Designing a nanobody against the bacterial toxin RelE

The nanobody covers a largely hydrophobic surface of the addiction module toxin RelE. Leucine, isoleucine and phenylalanine side chains from loops, strands and a helix near the C-terminus form the patch, with polar and charged residues around it. All structures and effects on binding described here are computed estimates, and none has been tested by experiment.

Target sequence: MFDLKNTKYHVQYTSRFKKEYKKVIKQGKNKEKFLEVLNKIANGEELETKYRNHKLINNNIFKDCYECHISPDWLLVYIVQDEKLVLVLFATGSHSDLFNM

Starting nanobody: ELQLVESGGGLVQAGGSLTVSCAASGRTSGIILLGWSRQAPGKERELVAGILLGVYIRYADTVKGRFTISRDNAKNTLYLQMNSLKPEDTAMYYCAALITVGYSTTVDYWGQGTQVTVSG

Predicted structure:
Amino acid sequence: MFDLKNTKYHVQYTSRFKKEYKKVIKQGKNKEKFLEVLNKIANGEELETKYRNHKLINNNIFKDCYECHISPDWLLVYIVQDEKLVLVLFATGSHSDLFNM
Amino acid sequence: ELQLVESGGGLVQAGGSLTVSCAASGRTSGIILLGWSRQAPGKERELVAGILLGVYIRYADTVKGRFTISRDNAKNTLYLQMNSLKPEDTAMYYCAALITVGYSTTVDYWGQGTQVTVSG
């Protein structure tokens, strides 16, 4: 799906993410904005404040899970496996789509 | 508000098995995580099993292969099957939920807990 080369983290994605990403792109969301954010996190760069990046959960077994905002109501949930140098794209979409609101 | 009520705790011998249950009522939307935490005397509370976004299951290393988390959505009930129990599994077991109430705001919900004591 994404052809990123020479990034710090190897990018993987879940079947849930694949389905959700196709949906948001079909709805007209800007793929280039997503790729910009993806490049940054795949290279271990800190995201600018406007992306509102933060740990999704503060606990011992999901401590590597994050959420950021590609744009105001376009969220990305991702997992950083630092010891494996893998970035897993877990879910994306609006706040209501992701959390059944 | 979301209400969580645990049951099924008790005294069990080492090597034994026990299932604890958590009945959930009230708010059912916005759930990020459903899981089980435990707190032994003199220790911090730790999450031992969880279901992220309804589908992604993880376990603490200390319970992998011995504990199984599951959910019955029709009954709004979360289960923890605990096998091959050890004395160090002795703890108060809490059902836990992390709920989003806004774009950047989350709230933790906990039950009152159910005591599991492993003798042995």

Residues are numbered sequentially along each chain, not by an antibody scheme. At the start, binder I32 and L33 (CDR1), L52 (CDR2), L98 (CDR3) and framework L47 gather around the target loop from L56 to F62. Binder L53 and Y56 lie against target F90, while binder G30, I32, L53 and T100 meet target F99. Each variant is made from, and compared with, the best design so far, called the parent.

1. What happens when S29F in CDR1 is paired with Y103P in CDR3? Result: No real change in binding is expected, and the parent stays. Binder position 29 only grazes target F99 and N100, whether it is serine or phenylalanine. Binder Y103 brushes target D73 and H95, and proline keeps only the faint touch on H95. Neither starting side chain seems to carry much of the interface.

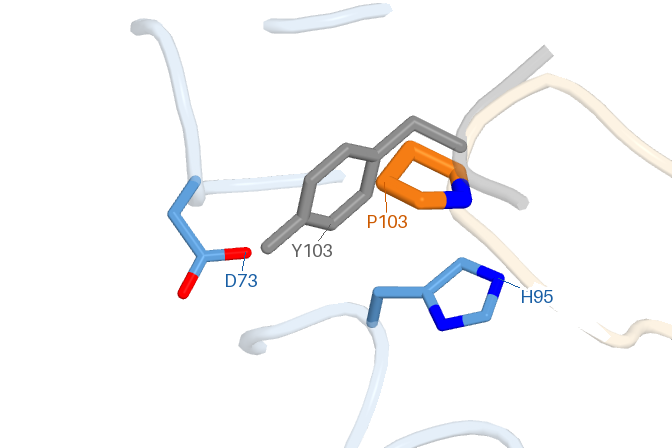
Y103P near target D73 and H95, with the old side chain in gray, the new one in orange and target residues in blue. Throughout, dashed lines are the polar contacts of just the one model drawn; only those that persist from model to model count as bonds in the text.

2. What does G30V do in CDR1? Result: It is expected to hurt and is dropped. The glycine forms a backbone-to-backbone hydrogen bond with target F99. Valine rests against target F99 and N100 but loses that bond, and the backbone bond from binder L47 to target N60 also disappears. Valine branches right beside the backbone, which may disfavor the loop shape that the bond to F99 needs.

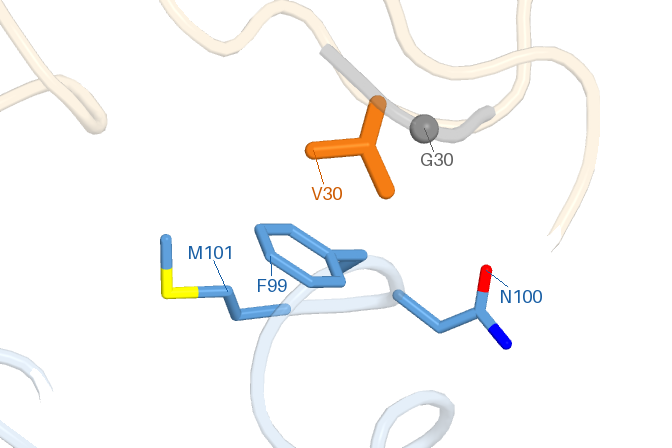
G30V with target F99, N100 and M101.

3. How does S29L fare, one position earlier? Result: Predicted binding is about the same, so serine stays. Leucine turns a glancing approach to target F99 and N100 into packing against N100. Laying a hydrocarbon side chain on a polar residue at the edge of the site probably offers little reward.

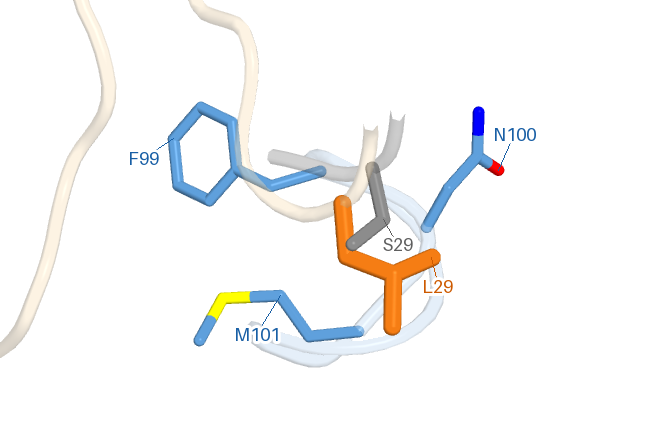
S29L with target F99, N100 and M101.

4. Does I31V, also in CDR1, make a difference? Result: The change is expected neither to help nor to hurt, and it is not kept. Both side chains make only marginal contact with target F99, so removing one carbon leaves the interface much as it was.

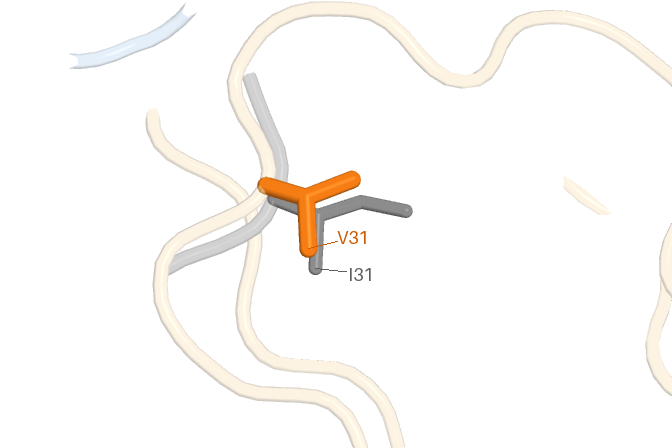
I31V, with no target residue close enough to be drawn.

5. What follows from making L53D and R58M together in CDR2? Result: The pair is expected to hurt badly and is discarded. In the parent, binder L53 lies against target F90 and F99, and its backbone hydrogen-bonds to target R16. Binder R58 contacts target I61 and F62 and forms a salt bridge with D64. The variant cannot be placed reliably on the target, so its contacts are unknown. Putting a charge among aromatic rings and removing a salt bridge could both be costly, but this variant does not separate them.

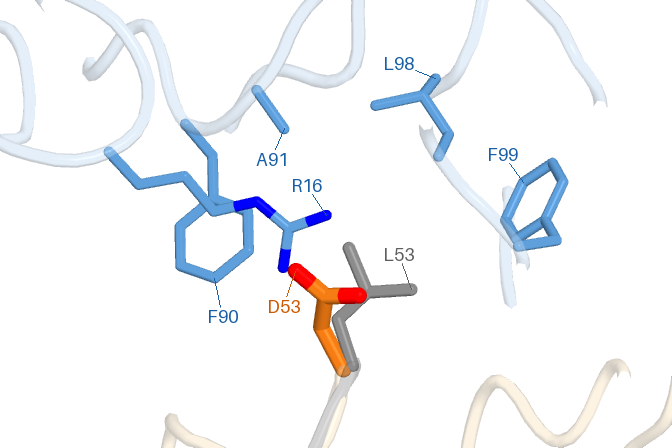
L53D, with the variant laid onto the parent's pose, near target R16, F90 and F99.

6. What is the effect of G30W in CDR1? Result: Binding is expected to stay about level, and glycine remains. Tryptophan preserves the backbone bond to target F99 and spreads over target H95, S96, F99 and N100. Size alone is therefore unlikely to be the trouble with valine, which loses that bond. The contacts do not explain why the added packing brings no gain.

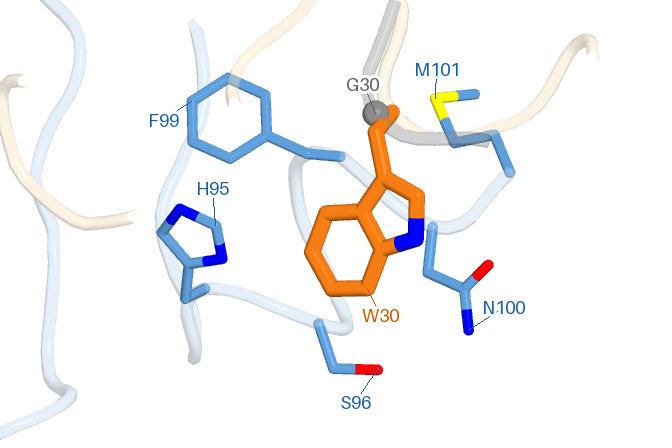
G30W with target H95, S96, F99 and N100.

7. How does the design respond to L52N in CDR2? Result: This change is expected to hurt, so leucine stays. Binder L52 nestles among target L56, I57, F62 and C65. With asparagine, the nanobody is modeled in a different pose, where the new residue hydrogen-bonds to the backbone of target T7 and K8. A polar amide is probably a poor match for the original hydrophobic site, and new bonds in another pose need not be an advance.

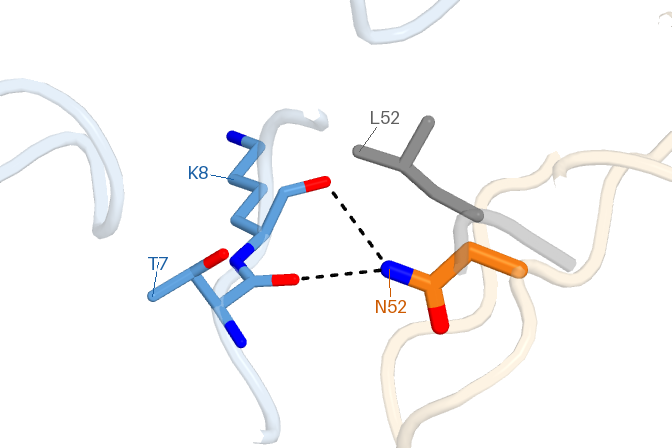
L52N, with the old binder laid onto the new pose, near target T7 and K8.

8. What does T100F bring to CDR3? Result: Little effect on binding is expected, and the parent is retained. Threonine already sits against target H95 and F99. Phenylalanine keeps both contacts and extends to target M101, but more hydrophobic bulk here appears to add little.

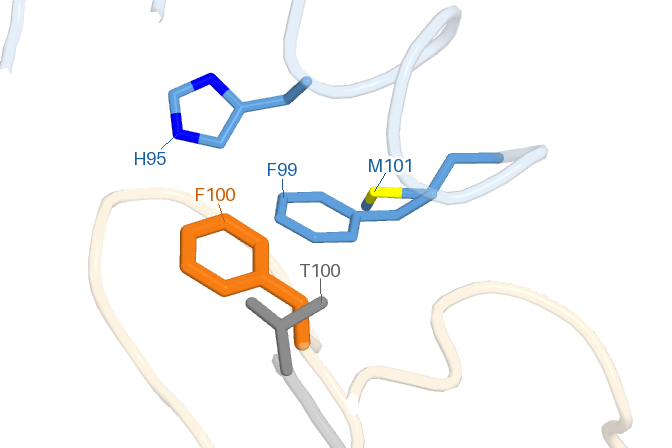
T100F with target H95, F99 and M101.

9. Do Y103Q and S104W, neighbors in CDR3, alter the picture? Result: Together they are expected to be neutral, and neither is carried forward. Where binder Y103 skims target D73 and H95, glutamine skims target R52, H69 and H95. Binder S104 has no consistent partner, whereas tryptophan leans on target R52. Position 104 can thus reach the target, though this pair gains nothing clear from it.

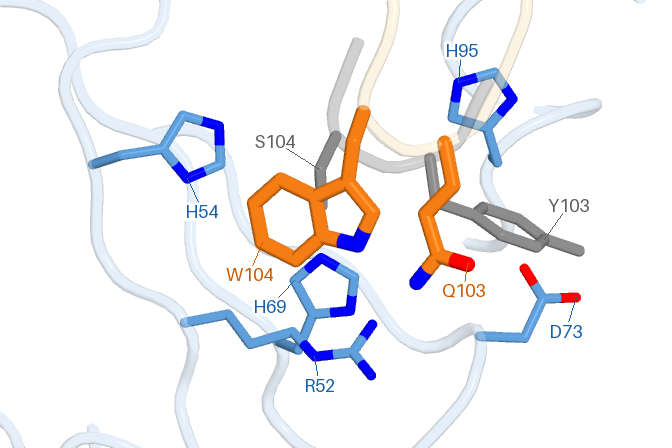
Y103Q and S104W with target R52, H69, D73 and H95.

10. What about Y103Q alone? Result: Predicted binding hardly moves, so tyrosine stays. Glutamine now hydrogen-bonds to target D73 and packs against H95, two residues that tyrosine only brushes. An exposed hydrogen bond competes with water, which may be why this one adds so little.

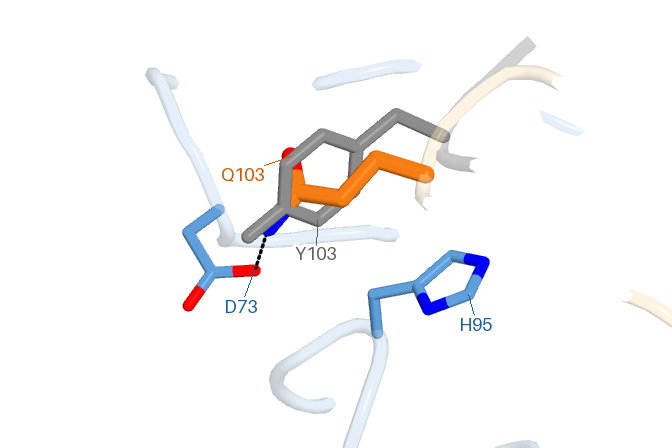
Y103Q with target D73 and H95.

11. How does S104D fare in CDR3? Result: It is expected to help, and this variant becomes the parent. Serine makes no lasting contact, but aspartate forms a salt bridge with target R52. The gain comes even though binder Y56 loses its contact with target F62. Since tryptophan reaches the same arginine without benefit in variant 9, the complementary charge is the likely reason.

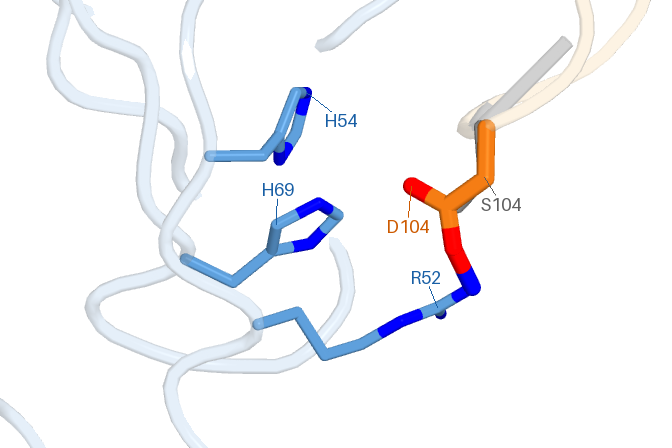
S104D with target R52, H54 and H69.

12. Does L53I in CDR2 matter? Result: The swap is expected to hurt and is set aside. Both residues make the backbone bond to target R16 and contact target F90 and F99. Isoleucine, however, loses the contact that leucine has with target V77 in this parent and leans on R16 instead. Binder Y56 regains target F62, without making up the difference. Leucine branches farther from the backbone and may fit this hydrophobic spot better.

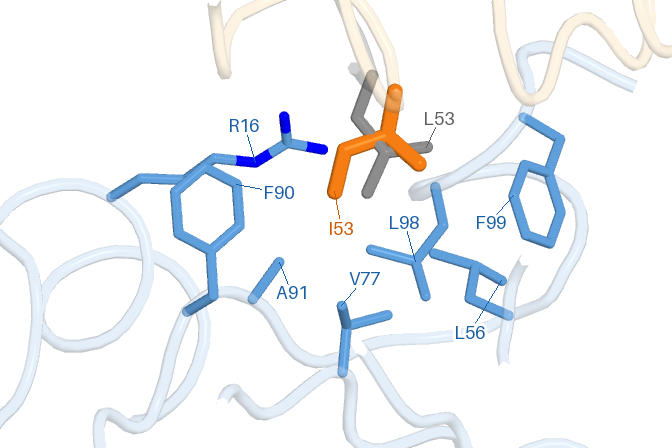
L53I with target R16, V77, F90 and F99.

13. What comes of combining G30M and L33V in CDR1? Result: The combination is expected to hurt, and the parent stands. Methionine keeps the backbone bond to target F99, and valine touches target I57 and F62 just as leucine does. The contacts therefore do not explain the loss. The shorter valine might pack less snugly, but neither change is tested alone.

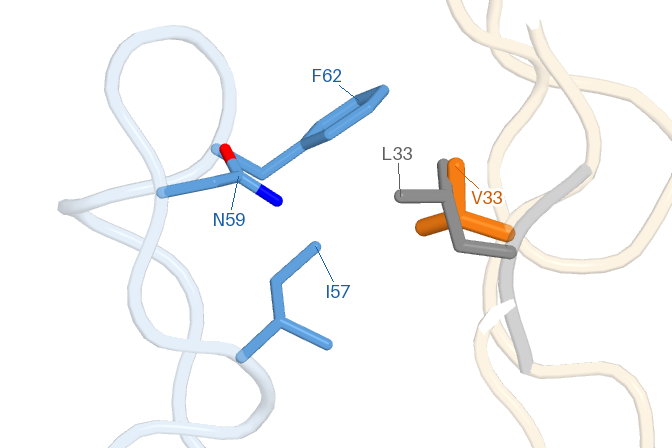
L33V with target I57, N59 and F62.

14. What does L52I do in CDR2? Result: Isoleucine is expected to hurt here, so leucine is kept. Both meet target L56, I57, F62 and C65, and the contacts offer no direct explanation. Taken with L52N, the result suggests that this site is sensitive to shape as well as to hydrophobic character.

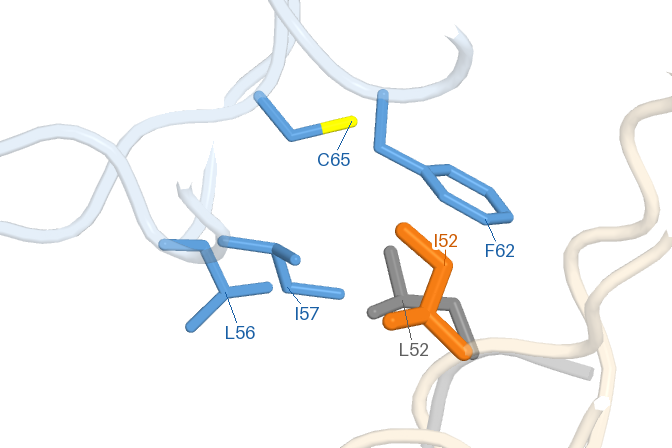
L52I with target L56, I57, F62 and C65.

15. How do V55T in CDR2 and T100R in CDR3 work together? Result: The pair is expected to help, and both changes join S104D in the new parent. Arginine gives up threonine's hydrogen bond and packing with target H95, keeps target F99, reaches M101 and forms a salt bridge with E67. At binder position 55, valine's packing against target F90 gives way to light contact with R16 and F90. Elsewhere, binder S29 settles against target N100 and binder Y56 against target F62. The salt bridge is a plausible contributor, since T100F reaches M101 without a gain, but the credit cannot be assigned to either change alone.

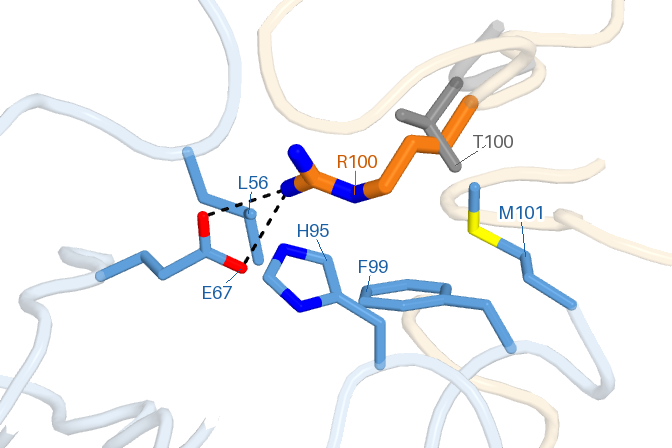
T100R with target E67, H95, F99 and M101.

16. What happens with I51K in CDR2? Result: Binding is expected to be essentially unchanged, and isoleucine stays. Either residue only grazes target F62, which probably explains why a charge is tolerated right next to binder L52. A backbone hydrogen bond appears between binder Y103 and target H95, with no evident benefit.

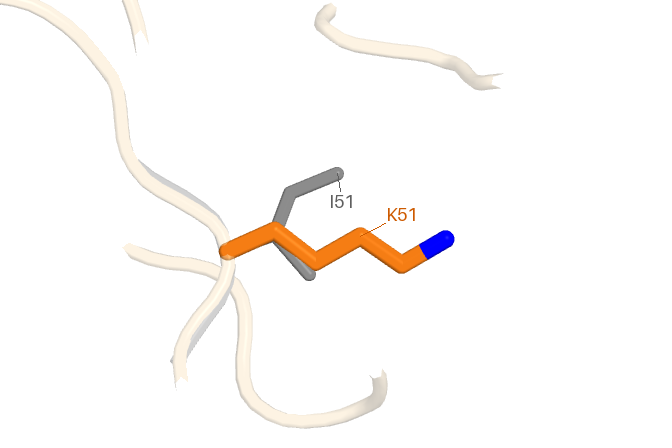
I51K, with no target residue near enough to be shown.

17. What is the effect of R58L in CDR2? Result: It is expected to hurt and is not adopted. Arginine packs against target F62, hydrogen-bonds to the backbone of target I61 and forms a salt bridge with target D64. Leucine keeps only the packing, which suggests that the charged tip matters. Its removal may also account for part of the loss in variant 5.

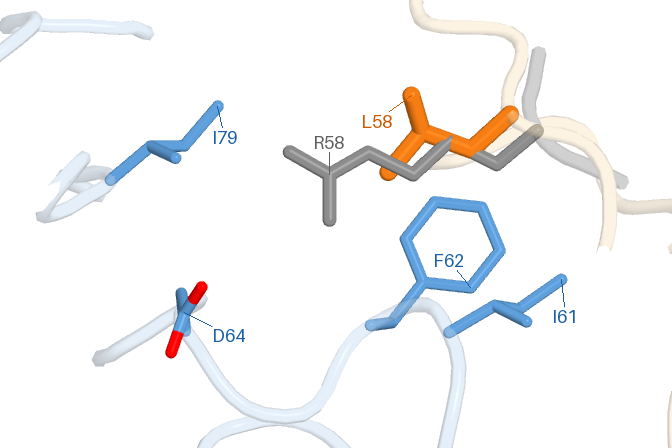
R58L with target I61, F62 and D64.

18. How does Y56L fare in CDR2? Result: The change is expected to help and is carried forward. Tyrosine lies against target F62, I79 and F90. Leucine keeps F62 and F90 but not I79, and binder L52 loses its contact with target I57. The contacts alone do not explain the gain, although a smaller, fully nonpolar side chain may sit more comfortably against the two rings.

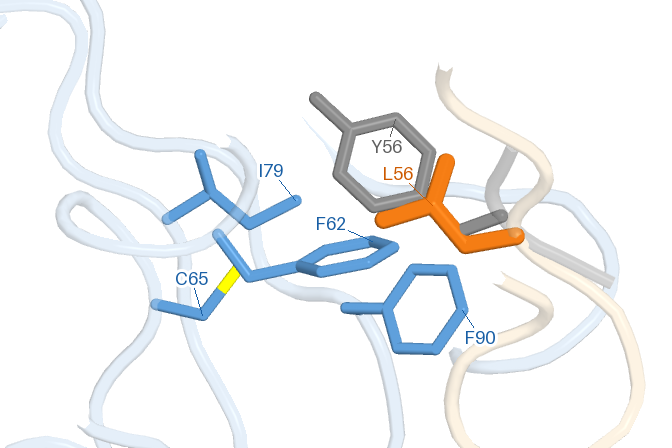
Y56L with target F62, C65, I79 and F90.

The best design overall is variant 18, which carries V55T, Y56L, T100R and S104D. It is predicted to bind far better than the starting nanobody, and its interface is modeled with confidence. In this model, binder T55 also hydrogen-bonds to target R16.

Final nanobody: ELQLVESGGGLVQAGGSLTVSCAASGRTSGIILLGWSRQAPGKERELVAGILLGTLIRYADTVKGRFTISRDNAKNTLYLQMNSLKPEDTAMYYCAALIRVGYDTTVDYWGQGTQVTVSG

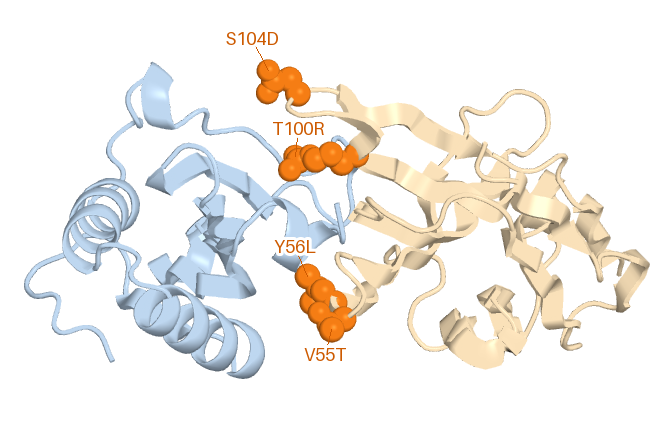
The whole final complex, with the target in pale blue, the binder in pale orange and the side chains that differ from the start as orange spheres.

What does RelE want from a binder? At the hydrophobic center, the predictions favor leucines: binder L52 against target L56, F62 and C65, binder L53 against target V77, F90 and F99, and binder L56 against target F62 and F90. Binder I32, L33, L47 and L98 complete this surface, though none is tested on its own.

Around the center, the predictions favor complementary charges, with binder R58 facing target D64, binder D104 facing target R52 and binder R100 facing target E67. The support for R100 comes only in company with T55. Binder position 30 appears to need a residue that preserves the backbone bond to target F99, and glycine is enough. Binder positions 29, 31, 51 and 103 tolerate the changes tried but gain nothing clear from them.

The changes to avoid, on these predictions, are isoleucine at binder position 52 or 53, asparagine at 52, valine at 30 and removal of the charge at 58, along with the pairs L53D with R58M and G30M with L33V. Larger side chains that merely add contact at the rim are not expected to help. The predictions favor a well-fitted hydrophobic center with matched charges around it.